The target is tRNA (cytidine(56)-2'-O)-methyltransferase from Methanobrevibacter smithii.

Target sequence: MMNVNVLRLDHRIGRDTRITTHVCLTSRAFGASKIYLSGEEDHKLMENVRDTADRWGGNFEIEYAKNYMGVINKWKDNGGKVVHLTMYGSQAHEIVSEVQKSSADILIVVGGAKVPGKVYKSADWNVSVTTQPHSEVSSLAVFQHLLMDGKEFDLEFENPVFEVIPTAHGKNVNIHDENR

Starting nanobody, numbered sequentially along the chain: EVQLVESGGGVVQPGGSLRLSCAASGFTIGGYAMYWYRQAAGIERELIASIRRTGSTNYVDSVKGRFTISRDNSENTMYLQMNSLRAEDTGLYYCAKSNGLVPTSSGLDPDDSYVWGQGTLVTVSS

Backbone model:
């Protein structure tokens, strides 16, 4: 399975707390192994995400990166490919097979309010999830699902404290005290 | 009732050391992420060190290598060892307990509802 990391641009402390937290949690749930945050260095948000990853299992990582182009350039230098999610890009459903056929590790870039042209030029693909406005969270979830071919639903998260047991009627959560 | 009480603050010269304590009651400290924050005059509180329930730690760059967060689960107490203190370390130091992200019917929502202590003052002056 390809390695997928995410780069979130232009995080603003306070203003973007909810949306960036959901970008982090979506990234993790849909099979990314790491997220880089750029913009303002939000230590509280990053620690809350780390605590969540610890309690819900797995090895998801979060890192602040002031130099977002450095992340992109290093990824490409190591043979990885870059997908920038933007409403102005090529249609995801028409190009995802090309991304998959590259057999490369993928950095998914999700932007903030204004994304510099150098990000568009640096991306191997600029990709839109529909032509309609919505959010970076929904774009990320749909694109990760397409990229993973649904295999993200089979992921196991190691050593959780909390484990949801799928149940047709009700809420069923195992609590693994042994993993404290 | 959940409470955090800091102690160990004081006046120290640059280059000196202090050890802060955060005594917890009403919960078992080892089951939660715990934090040290500091607040300089006129500035919002900033996170400086964390210890997660697994024992993993993180530090902001300005204190890395100088400060050490630790806990003693048998004493239900968290510590901050501060070495090589500088004038910019002057401030009110708080310990905090994370309540974690709140589960909802659709997933987890952000929740920044922490439990805070009253703070202990550290003054680094020449």
């Amino acid at each position: 399975m390809m390695n997928v990391n995410v780069l979130r641009l232009d995080h603003r402390i306070g203003r973007d707390t909810r949306i960036t937290t959901h970008v982090c949690l979506t990234s993790r749930a849909f099979g990314a192994s790491k997220i880089y945050l750029s913009g303002e260095e939000d230590h509280k948000l990053m620690e809350n995400v780390r605590d969540t990853a610890d309690r819900w299992g797995g090895n998801f990582e979060i890192e602040y990166a002031k130099n977002y182009m450095g992340v992109i350039n290093k990824w490409k230098d190591n043979g990885g490919k870059v997908v920038h999610l933007t409403m102005y890009g090529s249609q995801a459903h028409e190009i995802v097979s090309e991304v998959q056929k590259s057999s490369a590790d993928i950095l998914i870039v999700v932007g903030g309010a204004k994304v510099p042209g150098k990000v568009y030029k640096s991306a191997d693909w600029n990709v839109s999830v529909t032509t309609q406005p919505h959010s970076e969270v929904s774009s990320l979830a749909v694109f990760q699902h397409l990229l993973m071919d649904g295999k993200e639903f089979d992921l196991e998260f190691e050593n959780p404290v909390f484990e949801v047991i799928p149940t047709a009627h009700g809420k069923n959560v195992n609590i693994h005290d042994e993993n404290r | 009732e959940v409470q955090l009480v800091e102690s160990g603050g004081g006046v120290v010269q640059p280059g000196g050391s202090l050890r802060l304590s955060c005594a917890a009651s009403g919960f078992t400290i080892g089951g939660y992420a715990m934090y040290w924050y500091r607040q300089a005059a006129g500035i919002e509180r900033e996170l400086i060190a964390s210890i997660r329930r697994t024992g993993s730690t993180n530090y902001v760059d300005s204190v890395k290598g100088r400060f050490t967060i630790s806990r003693d689960n048998s004493e239900n107490t968290m510590y901050l060892q501060m070495n090589s203190l500088r004038a910019e370390d002057t401030g009110l130091y708080y310990c905090a307990k994370s309540n974690g992200l709140v589960p909802t019917s659709s997933g987890l929502d952000p929740d920044d509802s922490y439990v805070w202590g009253q703070g202990t003052l550290v003054t680094v002056s020449s």

All structures and binding outcomes here come from computational prediction, and none has been measured.

Step 1 makes the mutation T54D in the binder's CDR2 and is predicted to bind worse than the starting design. The threonine rests against target D54, whereas the variant cannot be placed reliably on the target. Repulsion between neighbouring carboxylates is a plausible cause. The starting design remains the current lead.

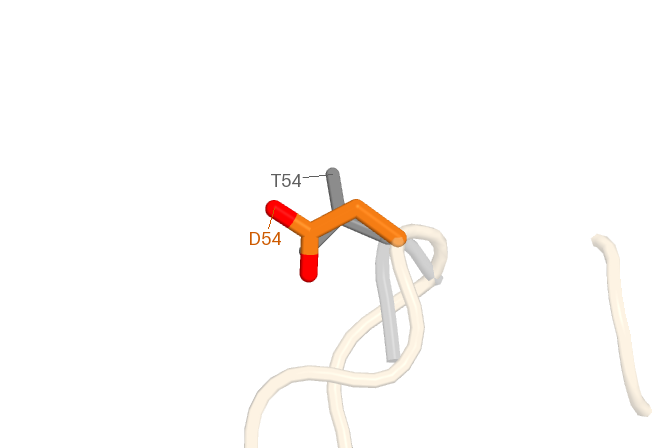
T54D, with the old binder laid onto the new pose, the old side chain gray and the new one orange; target residues, blue in close-ups, are too distant to be drawn here. These views use one predicted model apiece and draw its polar contacts as dashes; the text follows the consensus of the predictions, so the two can differ.

Step 2 pairs Y35W in CDR1 with R52Q in CDR2, and predicted binding is about the same. Either ring at position 35 lies against target E47. Glutamine trades the arginine's salt bridge to E47 for a hydrogen bond and removes a positive charge beside target R50, so lost attraction and relieved repulsion may offset each other. The pair is not kept.

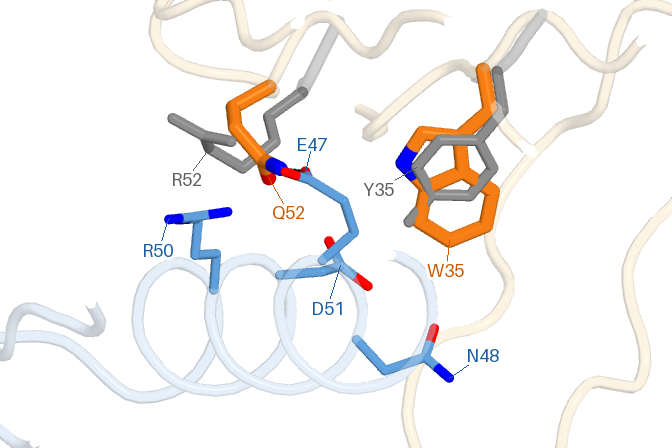
R52Q and Y35W, shown with target E47, N48, R50 and D51.

Step 3, D109E in CDR3, is expected to hurt. The aspartate forms a salt bridge with target R18, and the glutamate variant has no dependable modelled pose. Since the charge is unchanged, the extra length may be what suits this loop poorly. The binder keeps D109.

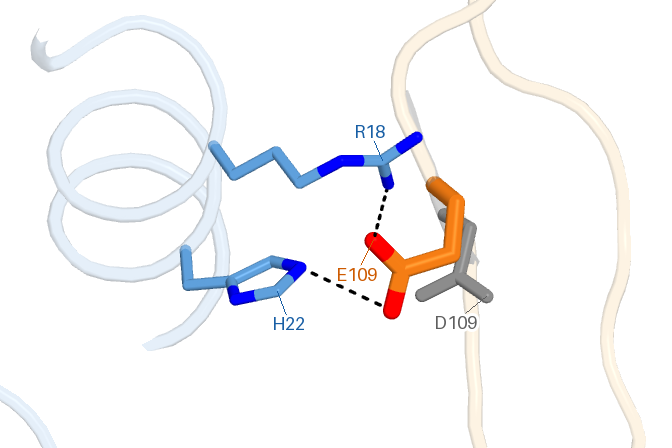
D109E beside target R18 and H22.

Step 4 combines A33L in CDR1, R52Q in CDR2 and P110T in CDR3, and is predicted to bind far better. Alanine touches only target D51, while leucine also reaches E47. Q52 gives up the salt bridge but hydrogen-bonds to both the side chain and backbone of E47, and lies against target R50 and D51 without a repelling charge. T110 keeps proline's contacts with target R18 and T21 and adds H22.

Fuller packing along the target's E47–D51 helix may explain the gain, although no mutation is isolated. All three are carried forward as the current lead.

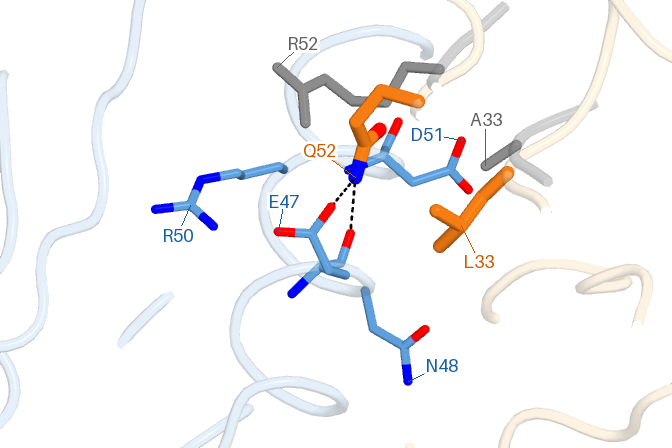
R52Q and A33L with target E47, N48, R50 and D51.

Step 5 introduces S106R in CDR3 and makes no appreciable difference in silico. Neither serine nor arginine holds a lasting contact with the target, which fits a position that contributes little to the interface. The current lead stands.

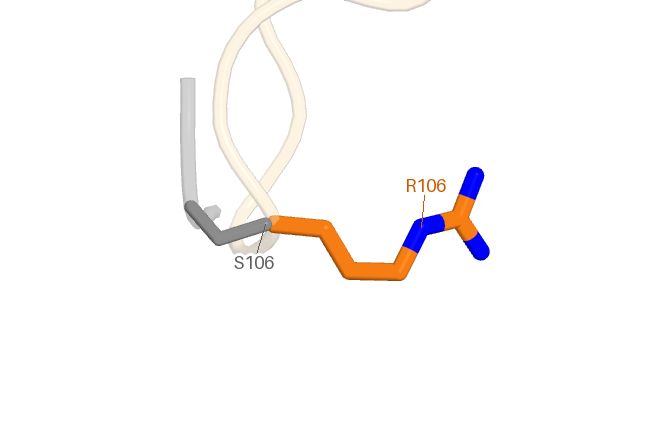
S106R, with no target residue near enough to be drawn.

Step 6 brings together G31A in CDR1, T54H and T110E, leaving predicted binding essentially level. Position 31 hydrogen-bonds to target R55 through its backbone with either residue. H54 turns a marginal contact with target D54 into a hydrogen bond, and E110 adds a salt bridge to target R18 and a hydrogen bond to H22. Packing against target K44, N48 and R50 is reduced elsewhere, perhaps cancelling these additions. None of the mutations is retained.

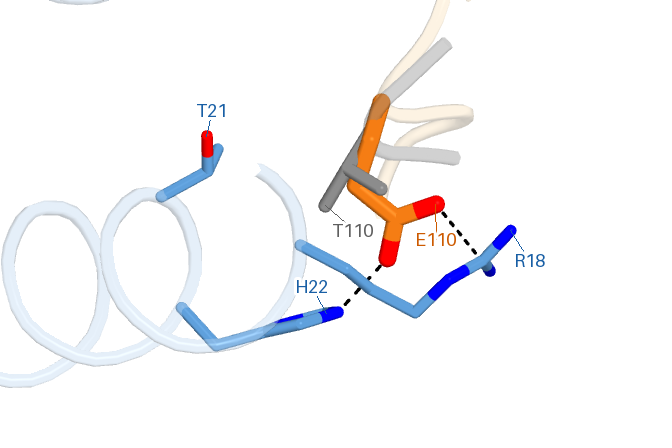
T110E with target R18, T21 and H22.

Step 7, with L33R, R53Y and T54N, is expected to be a far weaker binder. In the current lead, L33 covers target E47 and D51, while R53 in CDR2 forms a salt bridge with target D54 and a hydrogen bond to the backbone of N179. Binder T54 only grazes the target. The variant yields no trustworthy pose and is dropped. Losing the leucine's packing or the arginine's charge pair could be responsible, but the effects cannot be separated.

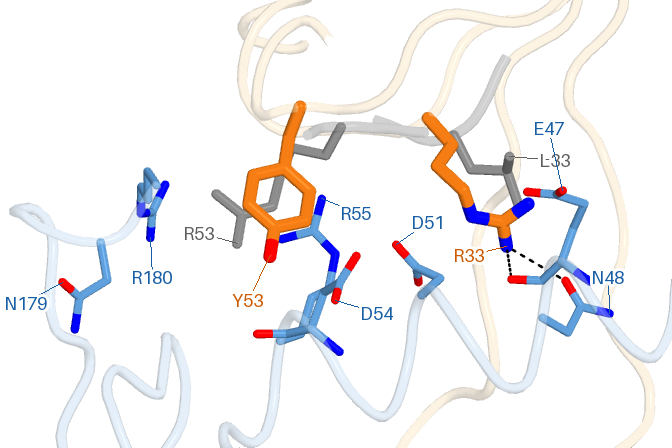
L33R and R53Y with target E47, N48, D51, D54, R55, N179 and R180.

Step 8 applies Q52Y, T110P and, in CDR3, Y114D, and underperforms badly in silico. The mutations replace the amide that hydrogen-bonds to target E47, the threonine lying on target R18, T21 and H22, and the ring against target K44. The resulting complex is too uncertain for its contacts to show which change matters. The current lead is unchanged.

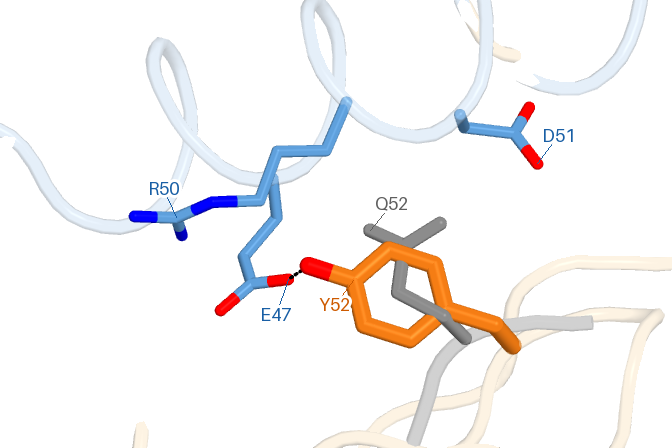
Q52Y with target E47, R50 and D51.

Step 9 makes two CDR2 mutations, R53N and N58Y, which are predicted to destabilize the complex severely. Asparagine lacks the reach and charge that R53 uses to pair with target D54, and tyrosine puts a bulky ring where N58 hydrogen-bonds to target E47. Either could be costly, but no reliable pose emerges to distinguish them. Both are discarded.

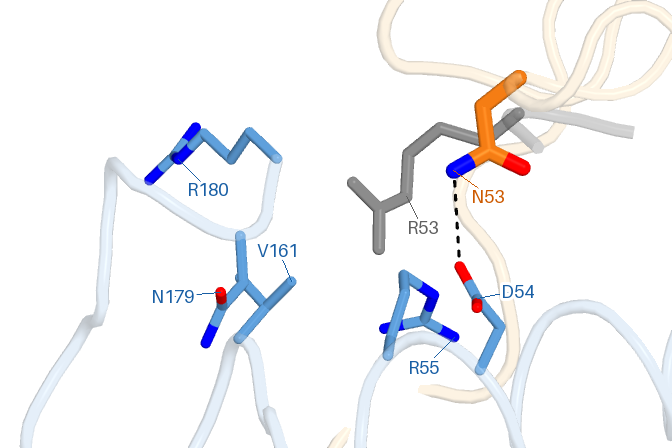
R53N with target D54, R55, V161, N179 and R180.

Step 10 couples Y35W with L108I in CDR3 and outperforms the current lead by a wide margin in silico. Tryptophan gives up tyrosine's hydrogen bond to target N48 but spreads over K44 as well as E47. Isoleucine sits against target L25, as leucine does.

The broad indole may make good use of the aliphatic stems of those charged residues, though its share of the gain is not isolated. Y35W brings no net benefit in step 2, so the accompanying mutations probably matter. This variant becomes the current lead.

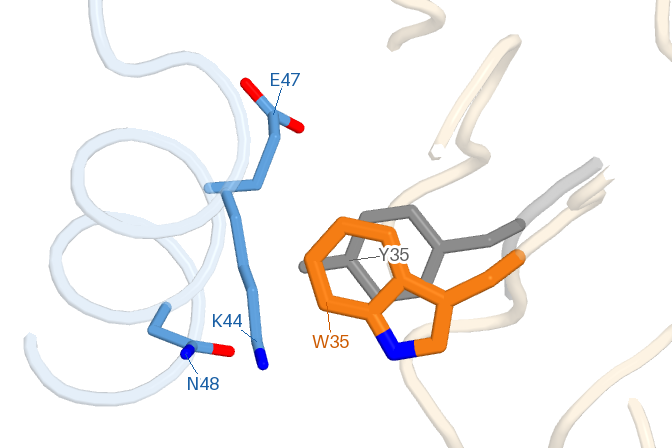
Y35W with target K44, E47 and N48.

Step 11 tries T110E alone and is expected neither to help nor to hurt. Glutamate gains a salt bridge to target R18 and loses threonine's contact with H22. Meanwhile binder D111 loses its own salt bridge to R18, suggesting that one acid simply takes over from another. T110 stays.

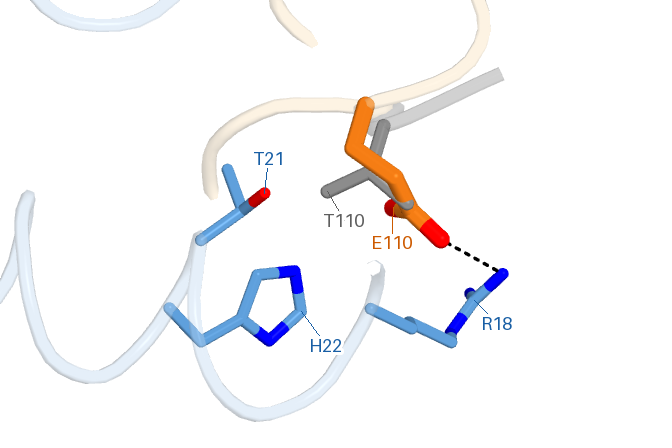
T110E beside target R18, T21 and H22.

Step 12, Q52K with I108T, is predicted to bind far worse. Q52 hydrogen-bonds to the side chain of target E47 and the backbone of E47 and D51, while I108 leans on target L25. The variant has no credible bound arrangement and is set aside. Lysine may fit the amide's site poorly and return positive charge near target R50, and threonine offers L25 less nonpolar surface, but both explanations are inferences.

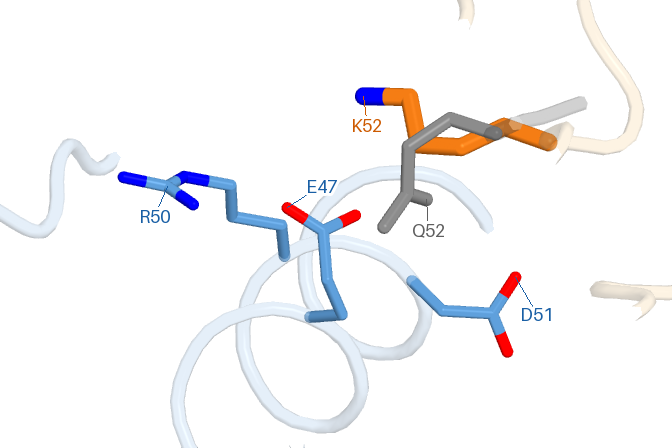
Q52K with target E47, R50 and D51.

Step 13 takes Y114D on its own, and it is expected to help slightly. Tyrosine only brushes target K44, whereas aspartate forms a salt bridge with it. Binder framework residue Y37 also gains a hydrogen bond to K44, while binder D111 loses its bridge to target R18, which may limit the benefit. The result suggests that the other mutations account for the loss in step 8, although the background differs. Y114D joins the current lead.

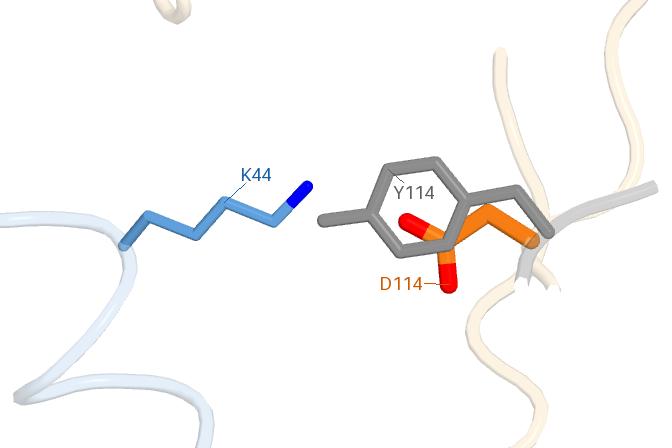
Y114D beside target K44.

Step 14 introduces L33Y, N58Y and, in CDR3, L101Y, and is expected to be a much weaker binder. Y33 touches target R50 and D51 instead of E47 and D51, and Y58 leaves E47 for target H43. Y101 extends beyond leucine's contact with target N48 to T21, V49 and T52. Binder W35 also loses its packing on K44 and E47. The added rings seem to disrupt the fit around E47, at a cost the new contacts do not repay. The variant is rejected.

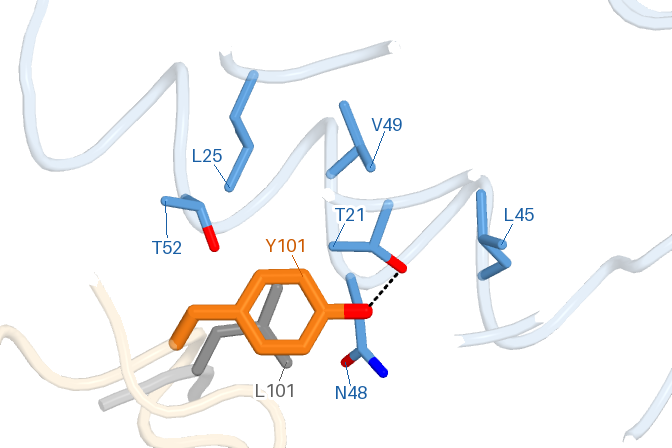
L101Y with target T21, L25, L45, N48, V49 and T52.

Step 15 combines Q52Y with D109L and is predicted to destabilize the complex greatly. Tyrosine lies against target E47 and D51 but makes none of glutamine's hydrogen bonds. L109 reaches target L25, whereas D109 has no persistent contact in the current lead. Binder Y37 and L47 both lose hold of target K44. The missing hydrogen bonds at position 52 are a likely contributor, though D109L cannot be cleared. Neither mutation is kept.

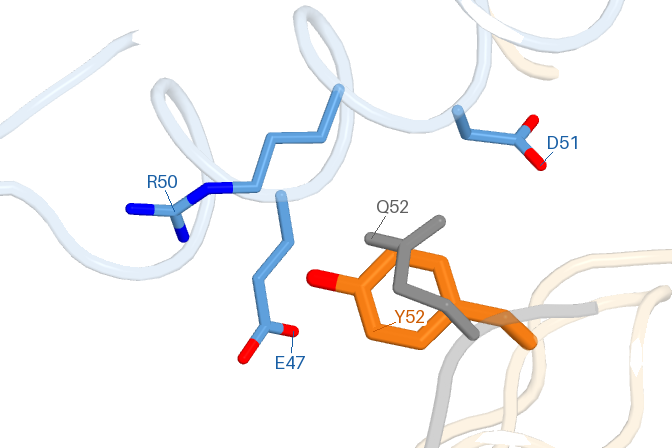
Q52Y beside target E47, R50 and D51.

Step 16 changes CDR3 with L101H and D112W, and underperforms in silico. Histidine keeps leucine's contact with target N48 and adds hydrogen bonds to T52 and, through the backbone, W56. Tryptophan exchanges the salt bridge with target K44 for packing on T21 and N48. Binder S50, Q52 and I108 all lose packing, so the altered loop may unsettle the rest of the interface. The current lead holds.

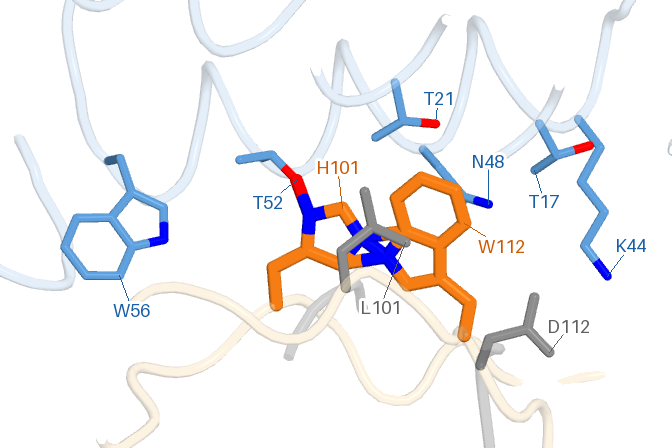
L101H and D112W with target T17, T21, K44, N48, T52 and W56.

Step 17, comprising W35Y, Q52I and T110D, is expected to hurt considerably. Y35 hydrogen-bonds to target N48 but lacks tryptophan's packing across K44, E47 and N48. The isoleucine side chain cannot hydrogen-bond and scarcely reaches E47. D110 gains a salt bridge to target R18 while losing contact with T21, and binder Y37 and D112 lose their bonds to K44. A poorer fit around K44 and E47 probably outweighs the new charge pair, and the variant is dropped.

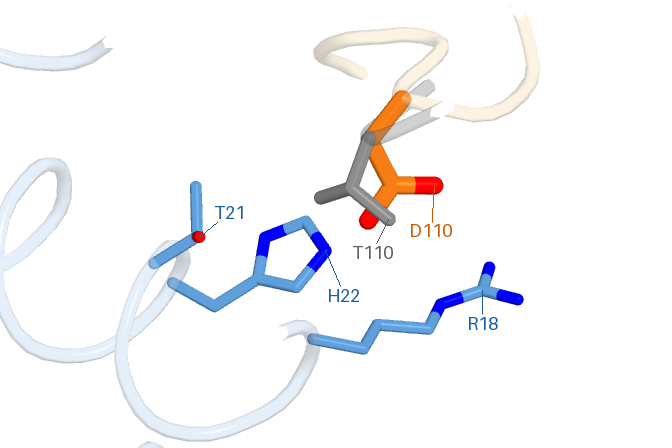
T110D with target R18, T21 and H22.

Step 18 tests D112W alone and is predicted to bind about as well as the current lead. The salt bridge to target K44 gives way to packing on target T21 and N48 and a hydrogen bond to T52, apparently an even trade. This points to L101H, alone or in combination with the tryptophan, as the liability in step 16. D112W is not adopted.

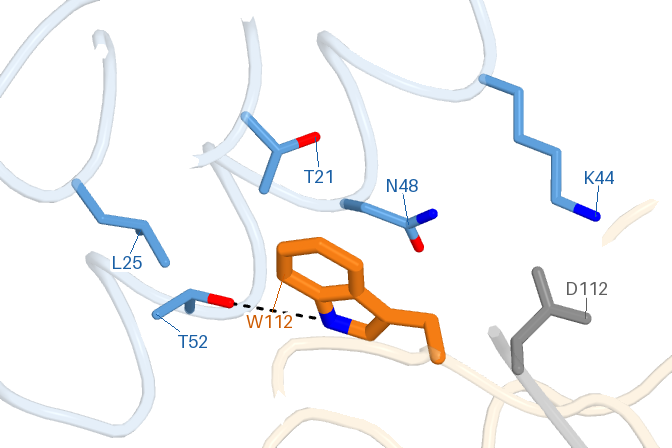
D112W with target T21, L25, K44, N48 and T52.

The best design overall is the one from step 13. It carries A33L, Y35W, R52Q, L108I, P110T and Y114D, has a confidently modelled interface, and is predicted to bind far better than the start.

Final sequence: EVQLVESGGGVVQPGGSLRLSCAASGFTIGGYLMWWYRQAAGIERELIASIQRTGSTNYVDSVKGRFTISRDNSENTMYLQMNSLRAEDTGLYYCAKSNGLVPTSSGIDTDDSDVWGQGTLVTVSS

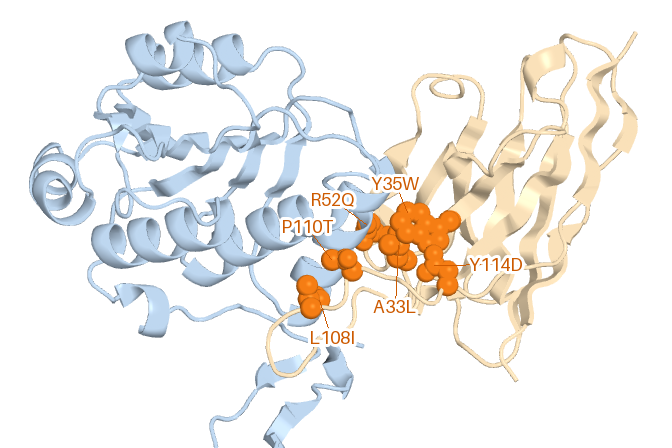
The whole final complex, with the target pale blue, the binder pale orange and the side chains that differ from the start as orange spheres.

The predictions favor a close fit along the target helix bearing K44, E47, N48 and D51. On the binder, that means leucine at 33 and tryptophan at 35 for packing, with neutral polar side chains at S50, Q52 and N58 to hydrogen-bond to target E47. Around this core, binder R53 pairs with target D54, L101 rests on target N48, I108 on target L25, and T110 on target R18 and T21. Support for most of these choices comes from grouped mutations or modelled contacts. The one isolated gain is a small one, from an aspartate at 114 facing target K44.

The predictions disfavor an aspartate at binder position 54 and, in the starting design, a glutamate at 109. They also go against combinations that put tyrosine, lysine or isoleucine at 52, or that replace L33, R53, N58 or L101. Arginine at 106, glutamate at 110 and tryptophan at 112 are tolerated without benefit. Extra contacts alone are not expected to strengthen binding, especially when they come at the expense of the packing and hydrogen bonds around target K44 and E47.